Engineer: The target is a YceI family protein from Chitinophagia: MSIRIFTTLLFILCTQAIFAQKNYSTTSAQVRFIAQDDSDIDALNKAAVCRLQSNGDLSFIMLIKDFKFEMADMQKHFNEEYMESDQFPRAFFNGKITNFNTVNFSKDGKYPVNVSGVMQVHGVKKAMETTGIIEIKGGVPKASAQFVVRLKDFKIGGILIKFVADEMNIDVVAAF

The starting minibinder is: MTERIETVGDLFEAMQSESQELFRRAARLLVEHGSQSPRYQEVLDVMFSGDDEAIRRLRDRLRAEQ

Folding the sequences together gives this model.
Amino acid sequence: MSIRIFTTLLFILCTQAIFAQKNYSTTSAQVRFIAQDDSDIDALNKAAVCRLQSNGDLSFIMLIKDFKFEMADMQKHFNEEYMESDQFPRAFFNGKITNFNTVNFSKDGKYPVNVSGVMQVHGVKKAMETTGIIEIKGGVPKASAQFVVRLKDFKIGGILIKFVADEMNIDVVAAF
Amino acid sequence: MTERIETVGDLFEAMQSESQELFRRAARLLVEHGSQSPRYQEVLDVMFSGDDEAIRRLRDRLRAEQ
Repeated sequence: MSIRIFTTLLFILCTQAIFAQKNYSTTSAQVRFIAQDDSDIDALNKAAVCRLQSNGDLSFIMLIKDFKFEMADMQKHFNEEYMESDQFPRAFFNGKITNFNTVNFSKDGKYPVNVSGVMQVHGVKKAMETTGIIEIKGGVPKASAQFVVRLKDFKIGGILIKFVADEMNIDVVAAF
Repeated sequence: MTERIETVGDLFEAMQSESQELFRRAARLLVEHGSQSPRYQEVLDVMFSGDDEAIRRLRDRLRAEQ
């Protein structure tokens, strides 16, 4: 009977390590941004690379030129005049899901999470914090978050920011 | 845009490319093999860092290993 108590404790520790502690990556994470002031600024990137490590570390890398607009002229202006994507071809995020240990990979459901890290866009680094959701289905995570960024915080648009919305709604989905 | 990716150095160069196709091909390879060795892990860590100096140092080292 002492063996049952001992094995039960060991089983609990092992199951958490086995089911919750994998690394996940995708090359098809989606990032969308939409200007709050109802402009033609609405773009979707379906080719972001995302890594979620077993310790809760969360990273993104994406090409700015992978953002697609409905209007080709707007896409050209976005790359050449706003983002300067020849000089700053990639955006990055590096951070952590700070409450990752609350996500039970053995139980399907939606788990609210806190995300903290550094975003690098247009060559400018900015710390950020937001909330998101980790959905578990069959032991497989899907991460999502919605938050707001300001273009002026990344030195985007300079003088032109007077003619373009400053605040962008960002929608992120990473299905592993 | 049909460049070959055969080495860890090739993967690292491709991840720095402005070519969308080459970047995606390299990213898929890194994701698929990323846990297989410390070298792939280093490439992933440096590429995600956004640290230009770290990227330059790794690029120089990988090129010298040819």

Analyst: All structures and binding outcomes here are computed rather than measured.

Engineer: M47F with F48D would impair recognition of the target. True?

Analyst: True, predicted recognition falls sharply. In the binder's third helix, M47 only grazes the target, but F48 lies against strand residues V49, R51, S59, F60 and I61 and forms a backbone hydrogen bond to N94. Aspartate probably suits that partly hydrophobic patch poorly, though the variant has no reliable pose to inspect.

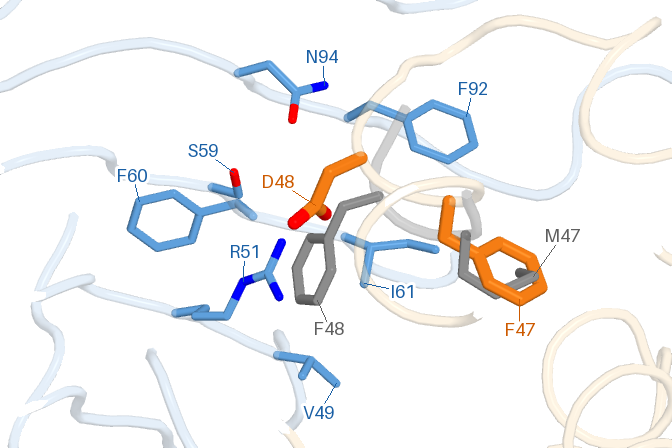
F48D and M47F laid onto the earlier pose near target V49, I61 and F92, with old side chains gray, new ones orange and target residues blue. The close-ups each come from a single predicted structure, whose polar contacts are dashed; the text follows the consensus of the predictions, so the two can differ.

Engineer: Say whether R24M with F48Y hurts or helps binding.

Analyst: It hurts badly, by prediction, leaving no dependable pose. Methionine cannot keep the salt bridge from the binder's second helix to target D66, and tyrosine adds a hydroxyl where F48 packs. Either could be responsible.

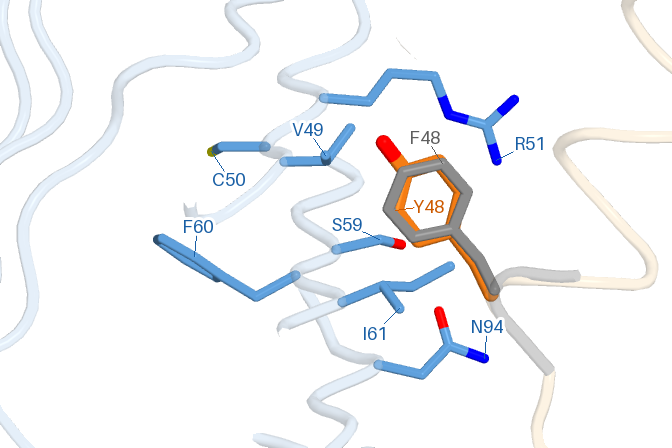
F48Y beside target V49, R51, S59 and I61.

Engineer: Suppose A27S, L44P, F48E and S49K are introduced. What happens?

Analyst: Binding would probably weaken greatly, and no convincing pose emerges. Binder A27, L44 and S49 make only glancing contact. The likelier culprits are the charge replacing F48's ring and a proline disrupting the third helix.

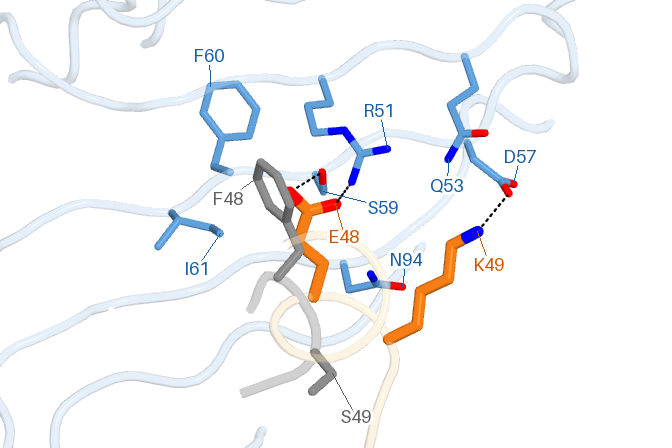
F48E and S49K near target R51, S59, I61 and N94.

Engineer: Can you tell me whether Q16M with E18A damages the interface?

Analyst: No, it likely benefits binding, and this becomes the template. In the first helix, M16 keeps the backbone hydrogen bond to target R90 and adds packing against it. In the following loop, A18 removes a negative charge near target D86, plausibly easing repulsion. Binder F23 also picks up target M62. Neither replacement can take sole credit.

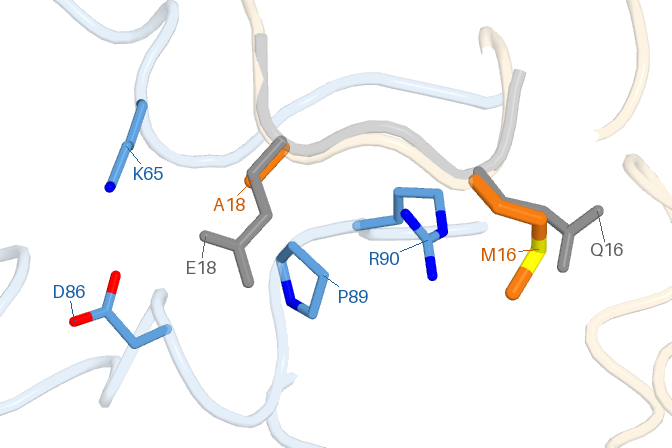
E18A and Q16M near target K65, D86, P89 and R90.

Engineer: M47E with F48W would impair recognition. True?

Analyst: True, the predicted loss is large, with no trustworthy pose. The template's M47 rests on target I61, a poor partner for glutamate. Tryptophan stays aromatic but may be too bulky for F48's place.

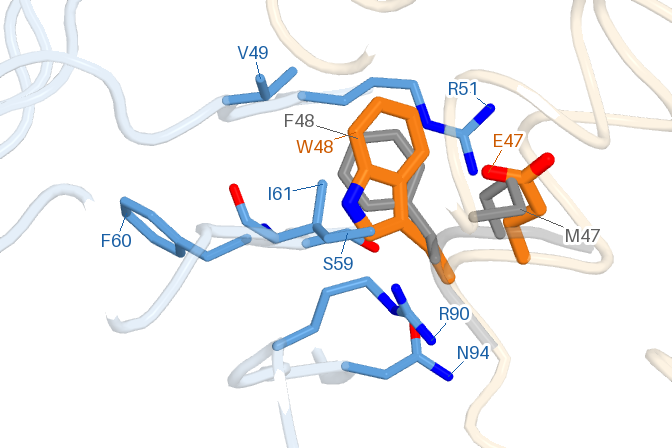
F48W and M47E near target V49, I61 and R90.

Engineer: Do M16Q and L44W hurt or help?

Analyst: Neither, in the prediction, so the template stays. W44 reaches target S25, V49 and R51, where leucine only brushed R51. However, binder F48 loses R51, and Q16 gives up methionine's packing on target R90. Gains and losses may cancel.

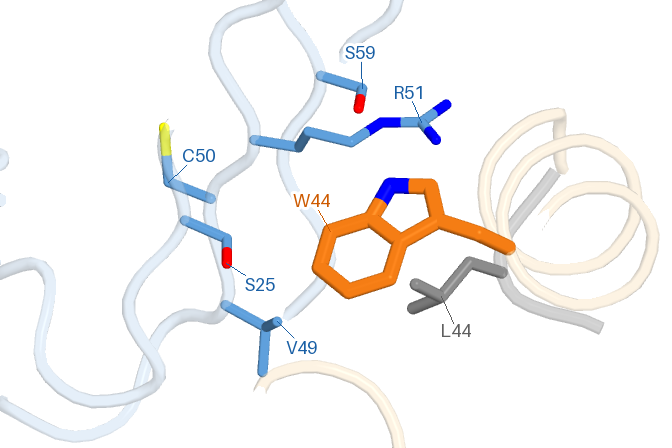
L44W beside target S25, V49 and R51.

Engineer: What would R28Y with L44A do to binding?

Analyst: It would probably weaken. Both binder positions are marginal before and after, 28 near target T27 and 44 near R51. Binder M47 loses its packing on target I61, but the contacts offer little further explanation.

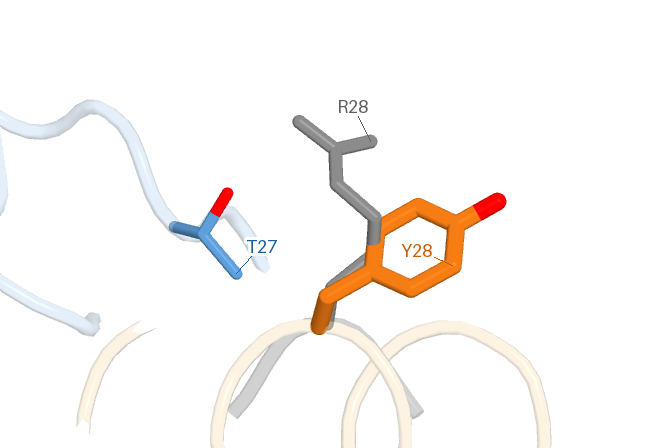
R28Y near target T27.

Engineer: Do V31A, L44Q, M47Y and S49L damage the interface?

Analyst: Yes, binding likely suffers severely, and the pose becomes uncertain. Alanine shortens binder V31, which packs against target S25 and T27, while tyrosine puts a rigid ring where M47 meets target I61. Even with F48 intact, changes around it may undo the fit.

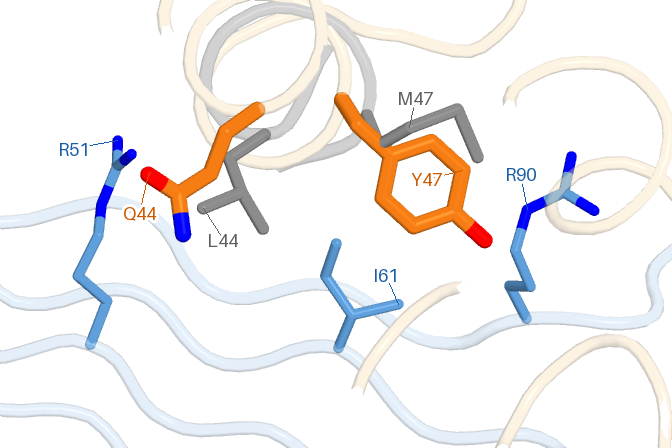
M47Y and L44Q near target R51, I61 and R90.

Engineer: R24H with V31F would impair recognition. True?

Analyst: True, recognition is predicted to decline. Both gain contacts: H24 packs on target A47 and hydrogen-bonds to D66, and F31 adds target T26 and V49. Yet binder F23 loses target M62, and M47 loses I61. The new contacts may come at the expense of packing elsewhere.

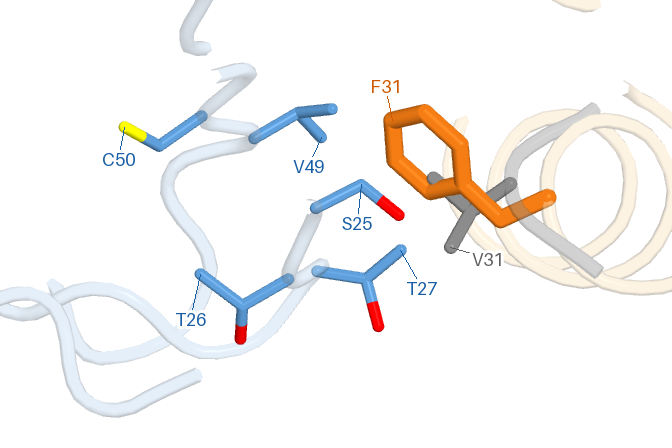
V31F beside target S25, T26, T27 and V49.

Engineer: Say whether V31I, Q41A, D45E and S49M hurt or help.

Analyst: They hurt predicted binding greatly. I31 trades target T27 for V49. In the third helix, A41 loses glutamine's hydrogen bond to target R51, E45 keeps the salt bridge to it, and M49 stays peripheral. Binder M47 also slips off I61. These modest changes don't readily explain so large a drop.

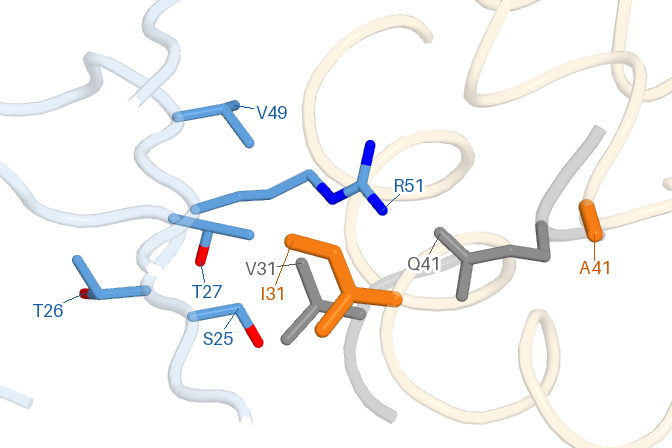
V31I and Q41A near target S25, T27, V49 and R51.

Engineer: Suppose R25Y and I55M go in. What happens?

Analyst: Binding would likely improve, and both join the template. Binder position 25 has no lasting target contact either way. In the fourth helix, M55 reaches target R90, perhaps because methionine is longer and more flexible than isoleucine. The pose also shifts: binder F12 gains target D86 and Q87, and M16 gains K65, while M16 and Q20 lose hydrogen bonds to R90 and K65 respectively. The benefit may come from this rearrangement as a whole.

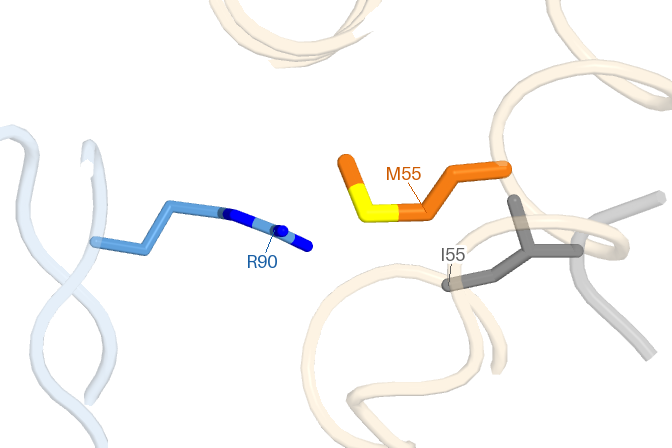
I55M near target R90, with the old binder laid onto the new pose.

Engineer: Would S35G with F48L damage the interface?

Analyst: Yes, binding likely suffers. Binder S35, in a loop, has little contact to lose. L48 keeps target S59 and I61 but loses V49, R51, F60 and the backbone bond to N94. Leucine is hydrophobic but apparently covers these strands less well than a flat ring.

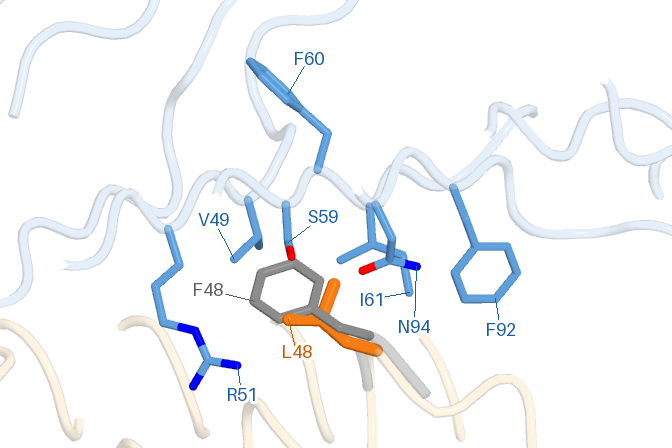
F48L among target V49, R51, S59, F60 and I61.

Engineer: S37N with F48L would impair recognition. True?

Analyst: True, and the predicted drop is steep. Binder loop position 37 makes no stable target contact before or after. This time L48 keeps the N94 bond and reaches target F92, but again misses V49, R51 and F60. That shared loss points to the leucine, without explaining why this variant fares worse.

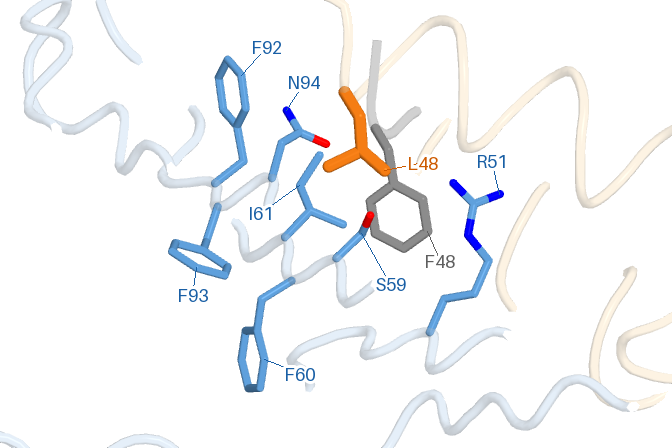
F48L beside target S59, I61, F92 and N94.

Engineer: Does Y40D with Q41D hurt or help?

Analyst: It hurts predicted binding badly. Binder Y40 packs on target S25 and T27 and hydrogen-bonds to S25, while Q41 bonds to target N23 and R51. The aspartates lose these interactions, and the pose shifts. Despite its opposite charge, D41 only skims R51. Losing the ring's coverage plausibly contributes.

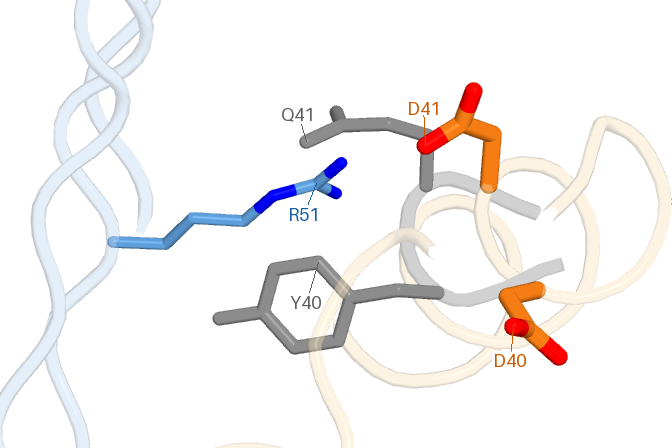
Q41D and Y40D near target R51, with the old binder laid onto the new pose.

Engineer: What would happen with F23Y, L30F, Y40Q and Q41M?

Analyst: Binding would probably weaken drastically, with no credible pose. Binder F23 sits on target V49, I61, M62 and L63, a hydrophobic surface that may not welcome a hydroxyl. L30, against target T26 and T27, also grows, and Y40's ring and Q41's amide disappear. The blame can't be separated.

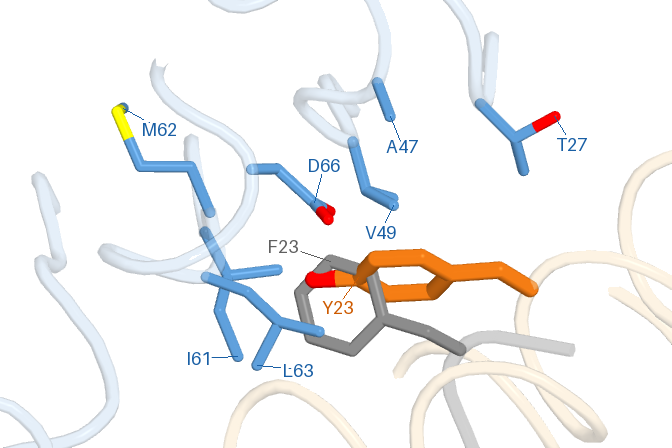
F23Y near target V49, I61, M62 and L63.

Engineer: Can you tell me whether L30A with Q41R damages the interface?

Analyst: Yes, binding likely suffers. A30 loses most of leucine's contact with target T26 and T27. R41 makes no lasting contact, possibly repelled by target R51. Neighboring contacts loosen too, including binder L44's on R51.

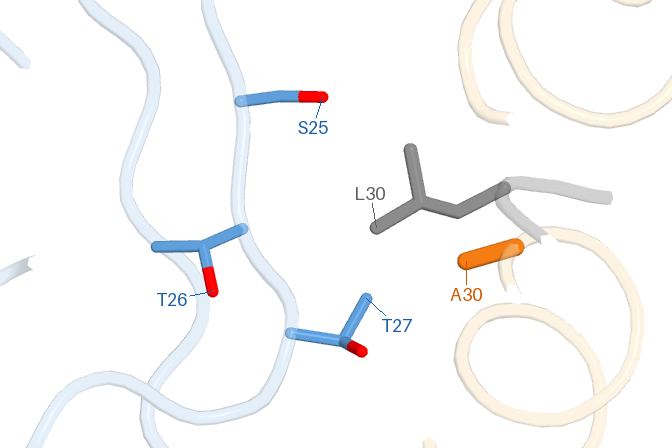
L30A beside target S25, T26 and T27.

Engineer: S19D, R28I, S37N and Q41L would impair recognition. True?

Analyst: Not true; predicted recognition improves, making this the template. I28 packs on target T27, which arginine did not hold, and N37 still lacks steady contact. In its loop, D19 gives up serine's hydrogen bond to target R90, and L41 loses glutamine's bonds to N23 and R51, so those appear dispensable here. The pose shifts, restoring binder M16's bond to R90 and Q20's to K65 while releasing F12's contacts. That and the new packing may explain the gain.

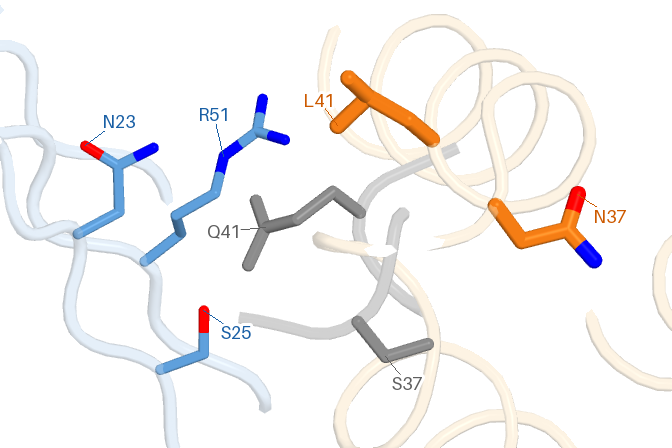
Q41L and S37N near target N23, S25 and R51.

Engineer: Which design is best overall?

Analyst: This last one, carrying Q16M, E18A, S19D, R25Y, R28I, S37N, Q41L and I55M. It has a confidently modelled interface and is predicted to bind far better than the start. Its sequence is: MTERIETVGDLFEAMMSADQELFRYAAILLVEHGSQNPRYLEVLDVMFSGDDEAMRRLRDRLRAEQ

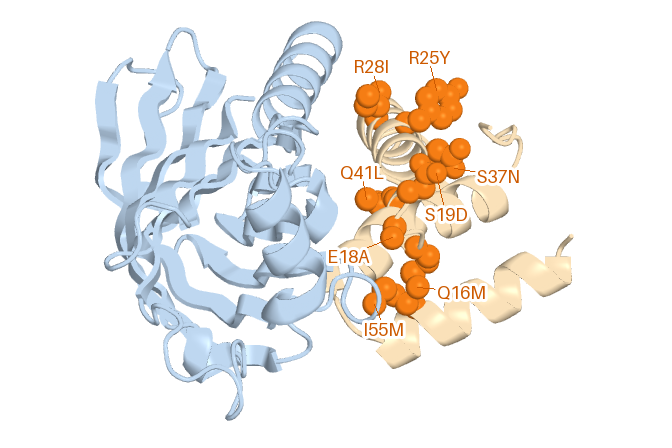
The final complex, with the target pale blue, the binder pale orange and side chains that differ from the start as orange spheres.

Engineer: What does this target want from a binder?

Analyst: The predictions favor hydrophobic coverage of its strands, centered on binder F48 against target V49, R51, S59, F60 and I61, and F23 against V49, I61 and L63. Every variant replacing F48 fares worse, whether with an acid, leucine or another aromatic, though always alongside other replacements.

Around that core, they favor flexible methionines at binder positions 16, 47 and 55, on target R90, I61 and F92 respectively, and branched I28 and V31 by target T27. Polar contacts complete the interface: binder Q20 bonds to target K65 and D66, D45 pairs with R51, and the backbones of F48 and G50 bond to N94 and Q120.

The predictions argue, more tentatively, against an acid near target D86, charged residues at binder 41 or 47, shrinking L30 or Y40, and resizing V31. Extra contacts alone are no guide, since bulky rings at 31 and 44 add them in variants with no predicted gain.